# Recognition of an Aricia agestis protein by a helical minibinder

The target is ejaculatory bulb-specific protein 3-like from the butterfly Aricia agestis.

Target sequence, possibly a single domain: MTSAYDDIDDNFDHNSQLNDIKQLRQLLDCFLDKGYCTEVESHIKAHLPDQIITNCQNCDTVQKHFARIFFNNVKKNFPEEYEEYKKKYDLDGKHLESLEKAISTF

Starting binder, 71 residues: SARYKYREELRTYNYMLKSYRGYQRQLKKDPGDEQTASLVAAFAKLLKAYEKELAKLKKQAKEEERRARGN

Backbone model:
């Protein structure tokens, strides 16, 4: 049985969006409440805390790859916004480092 | 707008609440499951933070809407 996260990634061109700096910024603005979210992006956004708290244990391979590329590209291109992302989604400061390690090979 | 932000945060809250209740049921079936107990605790903490933020956003949205009506 596919996880609750599968429908997010099945409808989304992950490499094209995450590797285009303008599209990455639009996605990040959605996640940080600075801009409009498409319906697909709202769906992804709604699952972010669950993915972070659980170390993506319910993610499939496509979802783990998406997350790995997202974090790598955001940290590279938008380090200040990455700090904002951490404040919003990792209140304890305990989960994002663990998550990134758990998905580092996907 | 505060109404838009409220709706987005509420969507996230509702997903977390569903996960939280699912893990609570697992913990009742296996109370010694330390991993599940840790997840329940983490979701409870984050849910409380979202409840506070949702209350603030709801208040802001009502004020913004009142000002738009000229009250």
């Amino acid at each position: 049985m596919t996880s609750a996260y599968d429908d997010i990634d099945d409808n989304f061109d992950h490499n094209s969006q995450l590797n285009d700096i303008k599209q990455l910024r639009q996605l990040l603005d959605c996640f940080l409440d600075k801009g409009y979210c498409t319906e697909v992006e709202s769906h992804i956004k709604a699952h972010l805390p669950d993915q972070i708290i659980t170390n993506c244990q319910n993610c499939d391979t496509v979802q783990k790859h998406f997350a790995r590329i997202f974090f790598n590209n955001v940290k590279k291109n938008f380090p200040e916004e990455y700090e904002e992302y951490k404040k919003k989604y990792d209140l304890d400061g305990k989960h994002l480092e663990s998550l990134e390690k758990a998905i580092s090979t996907f | 707008s505060a109404r838009y932000k409220y709706r987005e945060e509420l969507r996230t809250y509702n997903y977390m609440l569903k996960s939280y209740r699912g893990y609570q049921r697992q913990l009742k079936k296996d109370p010694g499951d330390e991993q599940t107990a840790s997840l329940v605790a983490a979701f409870a903490k984050l849910l409380k933070a979202y409840e506070k933020e949702l209350a603030k956003l709801k208040k802001q949205a009502k004020e913004e809407e009142r000002r738009a009506r000229g009250n």

The site is largely helical. Target Ala46, Pro49, Ile53 and Leu91 offer nonpolar surface amid charged residues such as Asp33, Asp50, Lys88 and Asp92, and two binder helices lie against it.

All structures and outcomes here are model predictions, not experimental results. Each design is made from, and compared with, the best so far, called the reference. Mutations always refer to the binder.

## 1. p.Leu39Tyr

The predicted effect of p.Leu39Tyr is favorable for binding. On helix 2, leucine rests against target Ile53 and Thr54. Tyrosine keeps Thr54 and reaches target Gln57, forming a hydrogen bond. A ring with a polar tip probably suits this polar border. The mutation is kept.

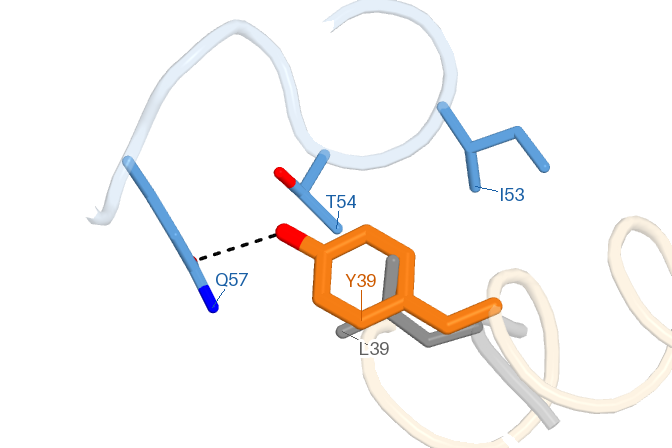
The p.Leu39Tyr mutation beside target Ile53, Thr54 and Gln57, with the old side chain gray, the new one orange and target residues blue. Dashes in these pictures mark polar contacts in a single prediction; the text counts only contacts that most of the models share.

## 2. p.Glu9Asn

In the model, p.Glu9Asn pushes binding upward. This helix 1 glutamate forms a salt bridge with target Lys88 but lies near the like charge of Asp33. Neutral asparagine hydrogen-bonds to both, plausibly relieving repulsion, and joins the reference.

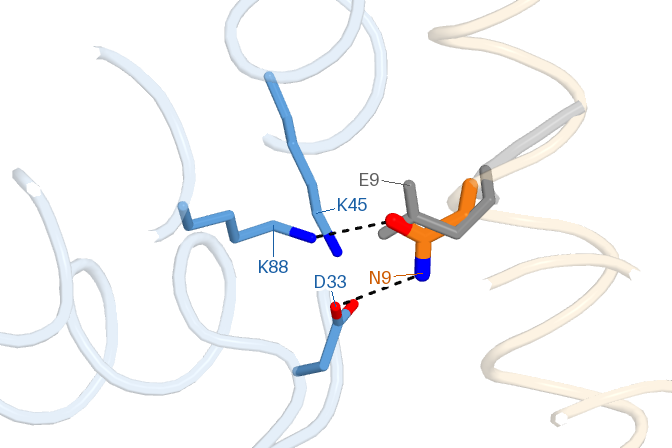
The p.Glu9Asn mutation with target Asp33, Lys45 and Lys88.

## 3. p.Met16Phe + p.Tyr39Ile + p.Ala42Ile

The p.Met16Phe + p.Tyr39Ile + p.Ala42Ile change seems to hurt predicted binding severely. In the reference, binder Met16 meets target Pro49, Tyr39 bonds to target Gln57, and Ala42 sits against target Ile53. The variant cannot be placed reliably on the target, so contacts cannot identify the cause. The reference stands.

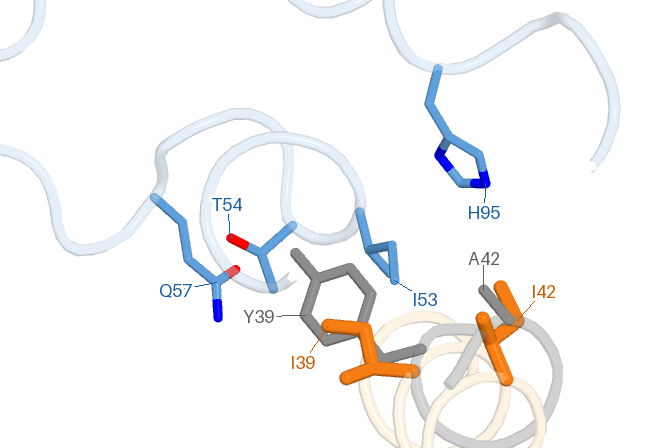
The p.Tyr39Ile + p.Ala42Ile mutations with target Ile53, Thr54, Gln57 and His95.

## 4. p.Thr12Phe + p.Tyr15His + p.Tyr39His

Computed affinity following p.Thr12Phe + p.Tyr15His + p.Tyr39His turns out lower. On helix 1, Phe12 adds target Lys45 and Tyr89 to threonine's contacts, while His15 stays on target Ala46 and His47. Binder His39 loses target Gln57, and hydrogen bonds rearrange elsewhere. Losing Gln57 may contribute, but the mutations cannot be judged separately. None is kept.

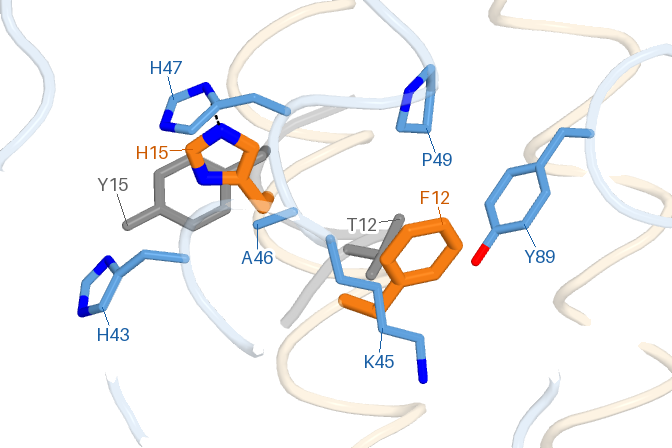
The p.Thr12Phe + p.Tyr15His mutations with target Lys45, Ala46, His47, Pro49 and Tyr89.

## 5. p.Gly22Lys

The p.Gly22Lys variant is predicted to bind about as strongly as the reference. This helix 1 glycine has no lasting contact, and lysine only grazes target Asn58, suggesting a peripheral position. The reference is unchanged.

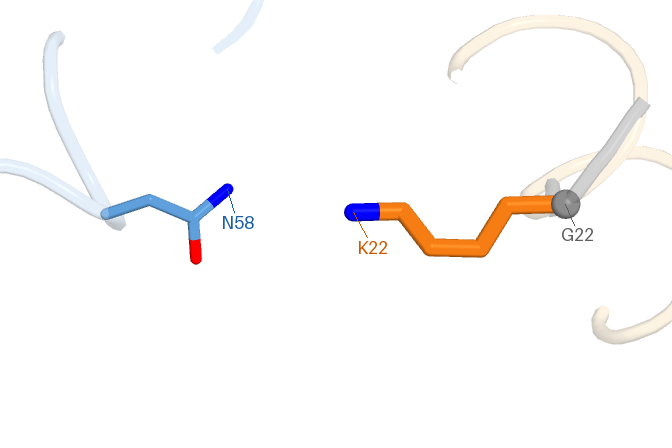
The p.Gly22Lys mutation with target Asn58.

## 6. p.Tyr4Trp + p.Arg11Lys + p.Leu46Ile

What p.Tyr4Trp + p.Arg11Lys + p.Leu46Ile does to modelled binding is reduce it. On helix 1, Trp4 shifts from target Tyr36 to Asp33 and Gly35, giving up tyrosine's hydrogen bond to the Cys37 backbone. Binder Lys11 trades a salt bridge with target Glu39 for a hydrogen bond to Ser42. On helix 2, Ile46 retains target Pro49 and Leu91. The lost polar contacts are plausible causes, though neither is isolated. The design is dropped.

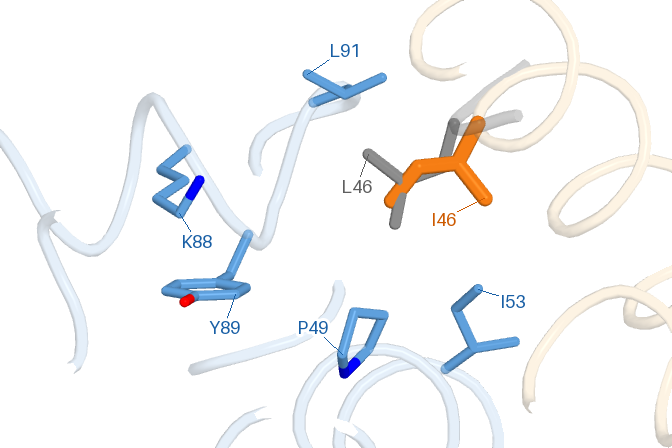
The p.Leu46Ile mutation with target Pro49, Ile53, Tyr89 and Leu91.

## 7. p.Arg11Tyr + p.Gly22Lys + p.Phe43His

For p.Arg11Tyr + p.Gly22Lys + p.Phe43His, the computed effect on binding is favorable. Binder Tyr11 gives up the bridge to target Glu39 but lies along Ser42, His43 and Ala46, hydrogen-bonding to that histidine. The binder's own His43, on helix 2, preserves phenylalanine's packing against target Asp50 and Ile53 and adds a hydrogen bond to Asp50. That aspartate also gains binder Tyr23 as a partner and loses Ser19.

Binder Lys22 still only brushes target Asn58 and was neutral alone, so the gain probably comes from one or both new rings. All three mutations are carried forward.

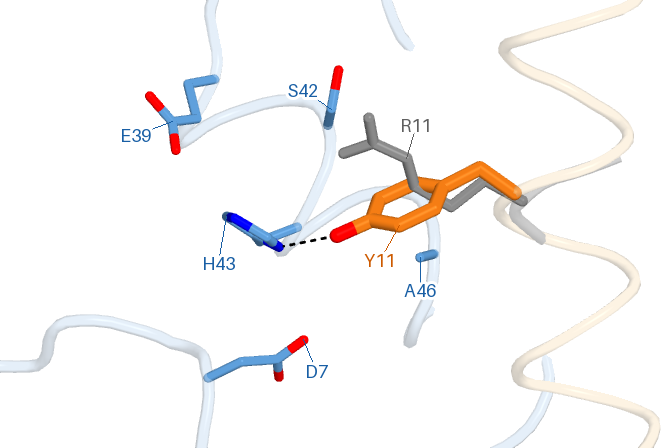
The p.Arg11Tyr mutation with target Glu39, Ser42, His43 and Ala46.

## 8. p.Glu8Leu + p.Tyr15Trp + p.Ser19Asp

Essentially, p.Glu8Leu + p.Tyr15Trp + p.Ser19Asp leaves predicted binding where it is. Along helix 1, Leu8 exchanges a hydrogen bond to target Ser42 for contact with Cys37, Trp15 keeps tyrosine's partners, and Asp19 brings a like charge near target Asp50. Gains and losses may cancel, or each may be small. The reference stays.

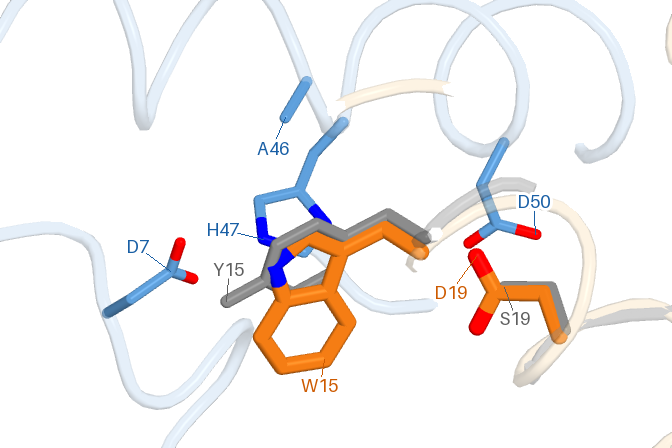
The p.Tyr15Trp + p.Ser19Asp mutations with target Asp7, Ala46, His47 and Asp50.

## 9. p.Lys5Arg + p.Glu8Lys + p.Ala42Val

The p.Lys5Arg + p.Glu8Lys + p.Ala42Val change appears to hurt computed binding greatly. On helix 1, Arg5 still meets target Asp33 and Lys8 still bonds to target Ser42. Binder Val42 touches target His95 as well as Ile53, while binder Tyr23 leaves target Thr54. These modest shifts hardly explain the loss, though bulk at position 42 or reversed charge at position 8 might. The design is discarded.

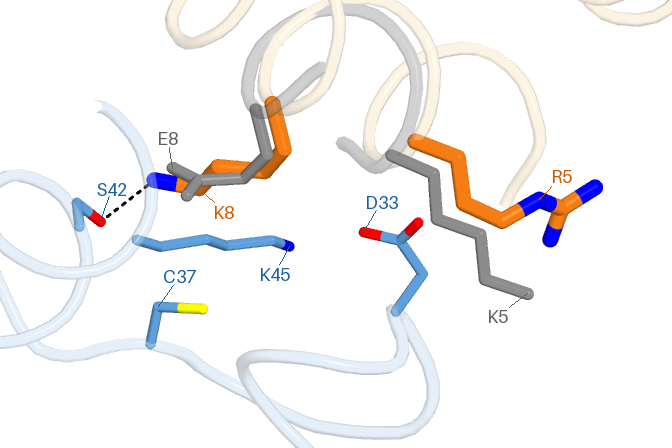
The p.Lys5Arg + p.Glu8Lys mutations with target Asp33, Cys37, Ser42 and Lys45.

## 10. p.Tyr15Leu

Predicted affinity after p.Tyr15Leu comes out lower. Leucine still covers target Ala46 and His47 but loses both packing and a hydrogen bond with Asp7. Neighboring binder Tyr11 also loses its contact with target Ser42 and its bond to target His43. The Tyr15 ring thus seems to support its neighbor too, and it stays.

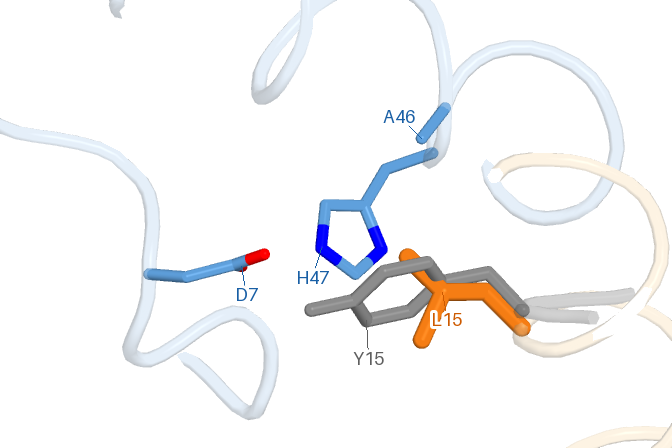
The p.Tyr15Leu mutation with target Asp7, Ala46 and His47.

## 11. p.Tyr50Ser

The p.Tyr50Ser variant is expected to bind about as well as the reference. This helix 2 tyrosine only skims target Lys88 and Tyr89, and serine makes no consistent contact. Binder Asn9 also loses its bond to target Lys88, which suggests that bond is dispensable. The mutation is not adopted.

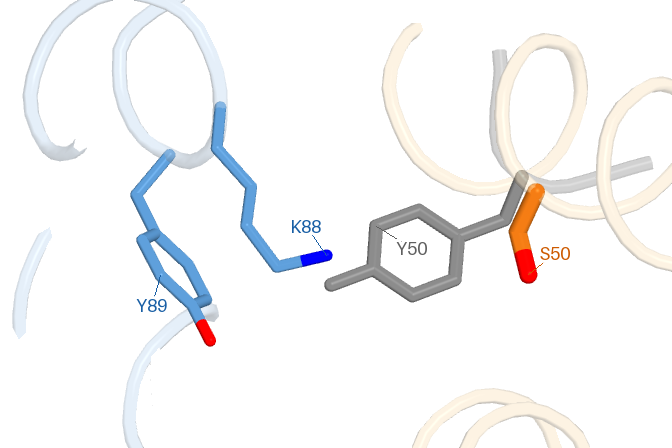
The p.Tyr50Ser mutation with target Lys88 and Tyr89.

## 12. p.Tyr39Gly

What p.Tyr39Gly does to predicted binding is weaken it. Packing against target Thr54 and Gln57 disappears along with the Gln57 hydrogen bond, leaving a faint touch on Ile53. Glycine may also destabilize the helix. Tyrosine is retained.

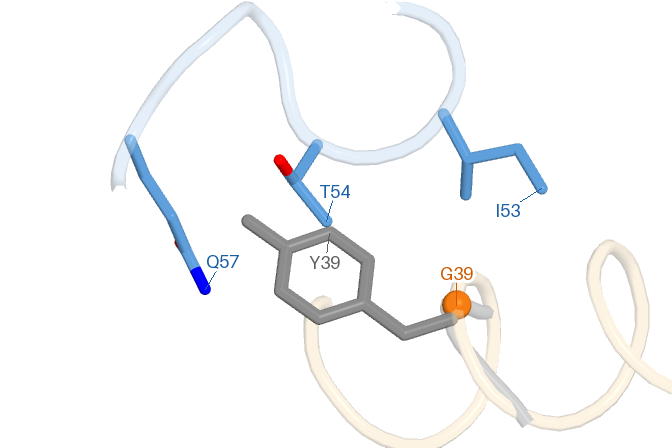
The p.Tyr39Gly mutation with target Ile53, Thr54 and Gln57.

## 13. p.Leu46Tyr

The modelled effect of p.Leu46Tyr is neutral for binding. Tyrosine keeps target Pro49 and Leu91, adds Ile53 and Tyr89, and hydrogen-bonds to the backbones of Tyr89 and Leu91. The extra contacts bring no advantage, perhaps because stripping water from polar groups offsets the new bonds. Leucine remains.

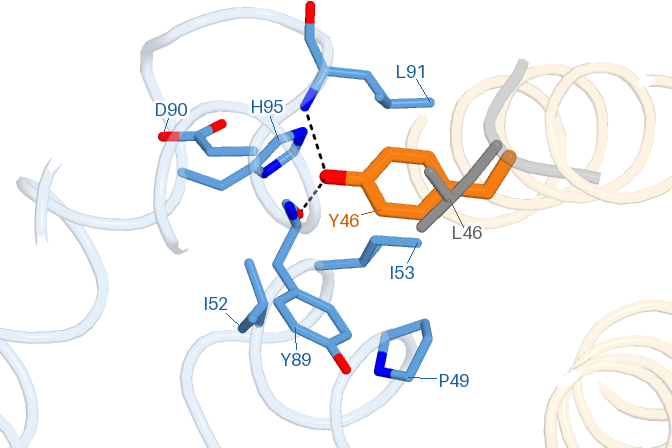
The p.Leu46Tyr mutation with target Pro49, Ile53, Tyr89 and Leu91.

## 14. p.Tyr4Phe + p.Tyr39Ser + p.Lys45Glu

Together, p.Tyr4Phe + p.Tyr39Ser + p.Lys45Glu push predicted binding sharply downward. Binder Phe4 keeps target Tyr36 but lacks the hydroxyl that bonds to the Cys37 backbone. Binder Ser39 falls short of target Gln57, and Glu45 on helix 2 forfeits the salt bridge to target Asp92. Each mutation removes a polar link, with their shares of the loss unresolved. The reference holds.

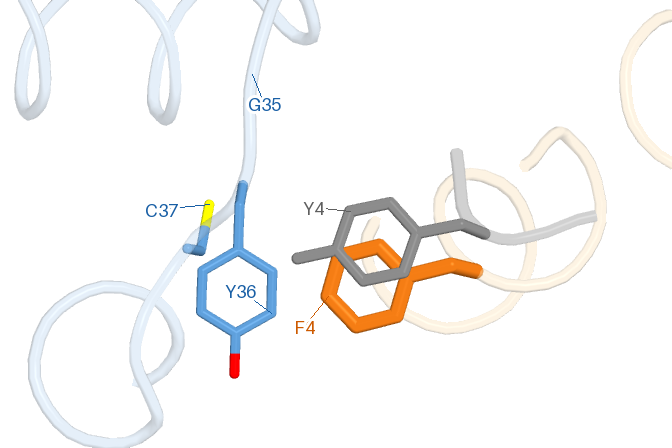
The p.Tyr4Phe mutation with target Gly35, Tyr36 and Cys37.

## 15. p.Gln35Asn

The p.Gln35Asn change seems to do essentially nothing to computed binding. Glutamine on helix 2 just reaches target Gln57, and the shorter asparagine loses a contact that was probably worth little. Glutamine stays.

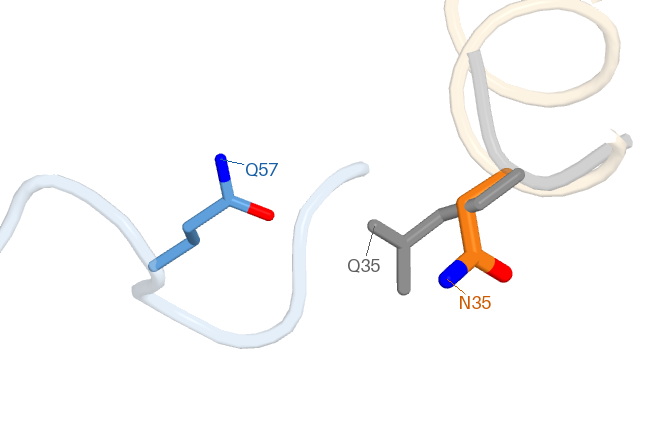
The p.Gln35Asn mutation with target Gln57.

## 16. p.Ala42Glu

Modelled affinity following p.Ala42Glu turns out far lower. Glutamate keeps alanine's contact with target Ile53 and gains a hydrogen bond to His95. However, binder Leu46 shifts from target Pro49 to Ile53, and binder Tyr11 loses its bond to target His43. A larger side chain here may disturb how the binder sits, with charge beside Ile53 a possible further cost. Alanine is retained.

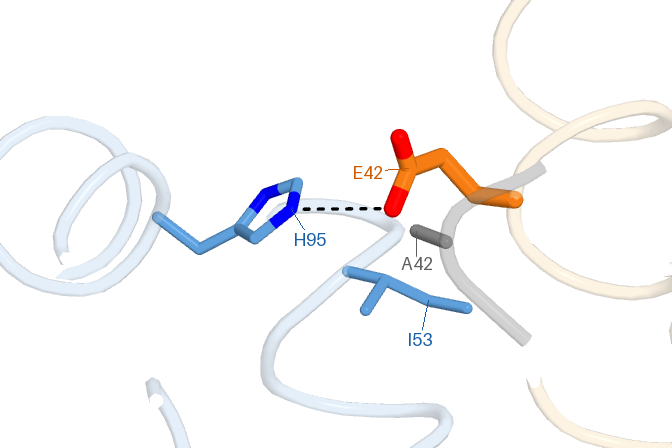
The p.Ala42Glu mutation with target Ile53 and His95.

## The resulting binder

Design 7 is the best overall, carrying p.Glu9Asn + p.Arg11Tyr + p.Gly22Lys + p.Leu39Tyr + p.Phe43His. It is predicted to bind far better than the start, through a confidently modelled interface.

Final sequence: SARYKYRENLYTYNYMLKSYRKYQRQLKKDPGDEQTASYVAAHAKLLKAYEKELAKLKKQAKEEERRARGN

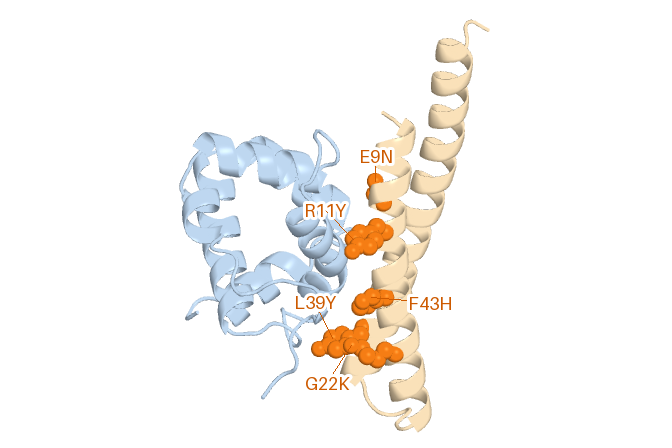
The final complex, with the target pale blue, the binder pale orange and side chains that differ from the start as orange spheres.

## What this target wants

The predictions favor nonpolar packing bordered by rings that can hydrogen-bond. Binder Thr12, Met16, Ala42 and Leu46 cover target Ala46, Pro49, Ile53 and Leu91. Single mutations support tyrosine at binder position 39, reaching target Gln57, tyrosine at 15, reaching target Asp7, and neutral asparagine at 9, between target Asp33 and Lys88. Binder Tyr4, Tyr11, His43 and Lys45 supply further polar links, though their support comes only from combined mutations.

The models disfavor glutamate at position 9 and smaller replacements for Tyr15 or Tyr39. They also favor keeping binder position 42 small: every design enlarging it fares far worse, although only glutamate is tested alone. The changes tried at peripheral positions 22, 35 and 50 matter little, and tyrosine at 46 shows that added contacts need not raise predicted affinity.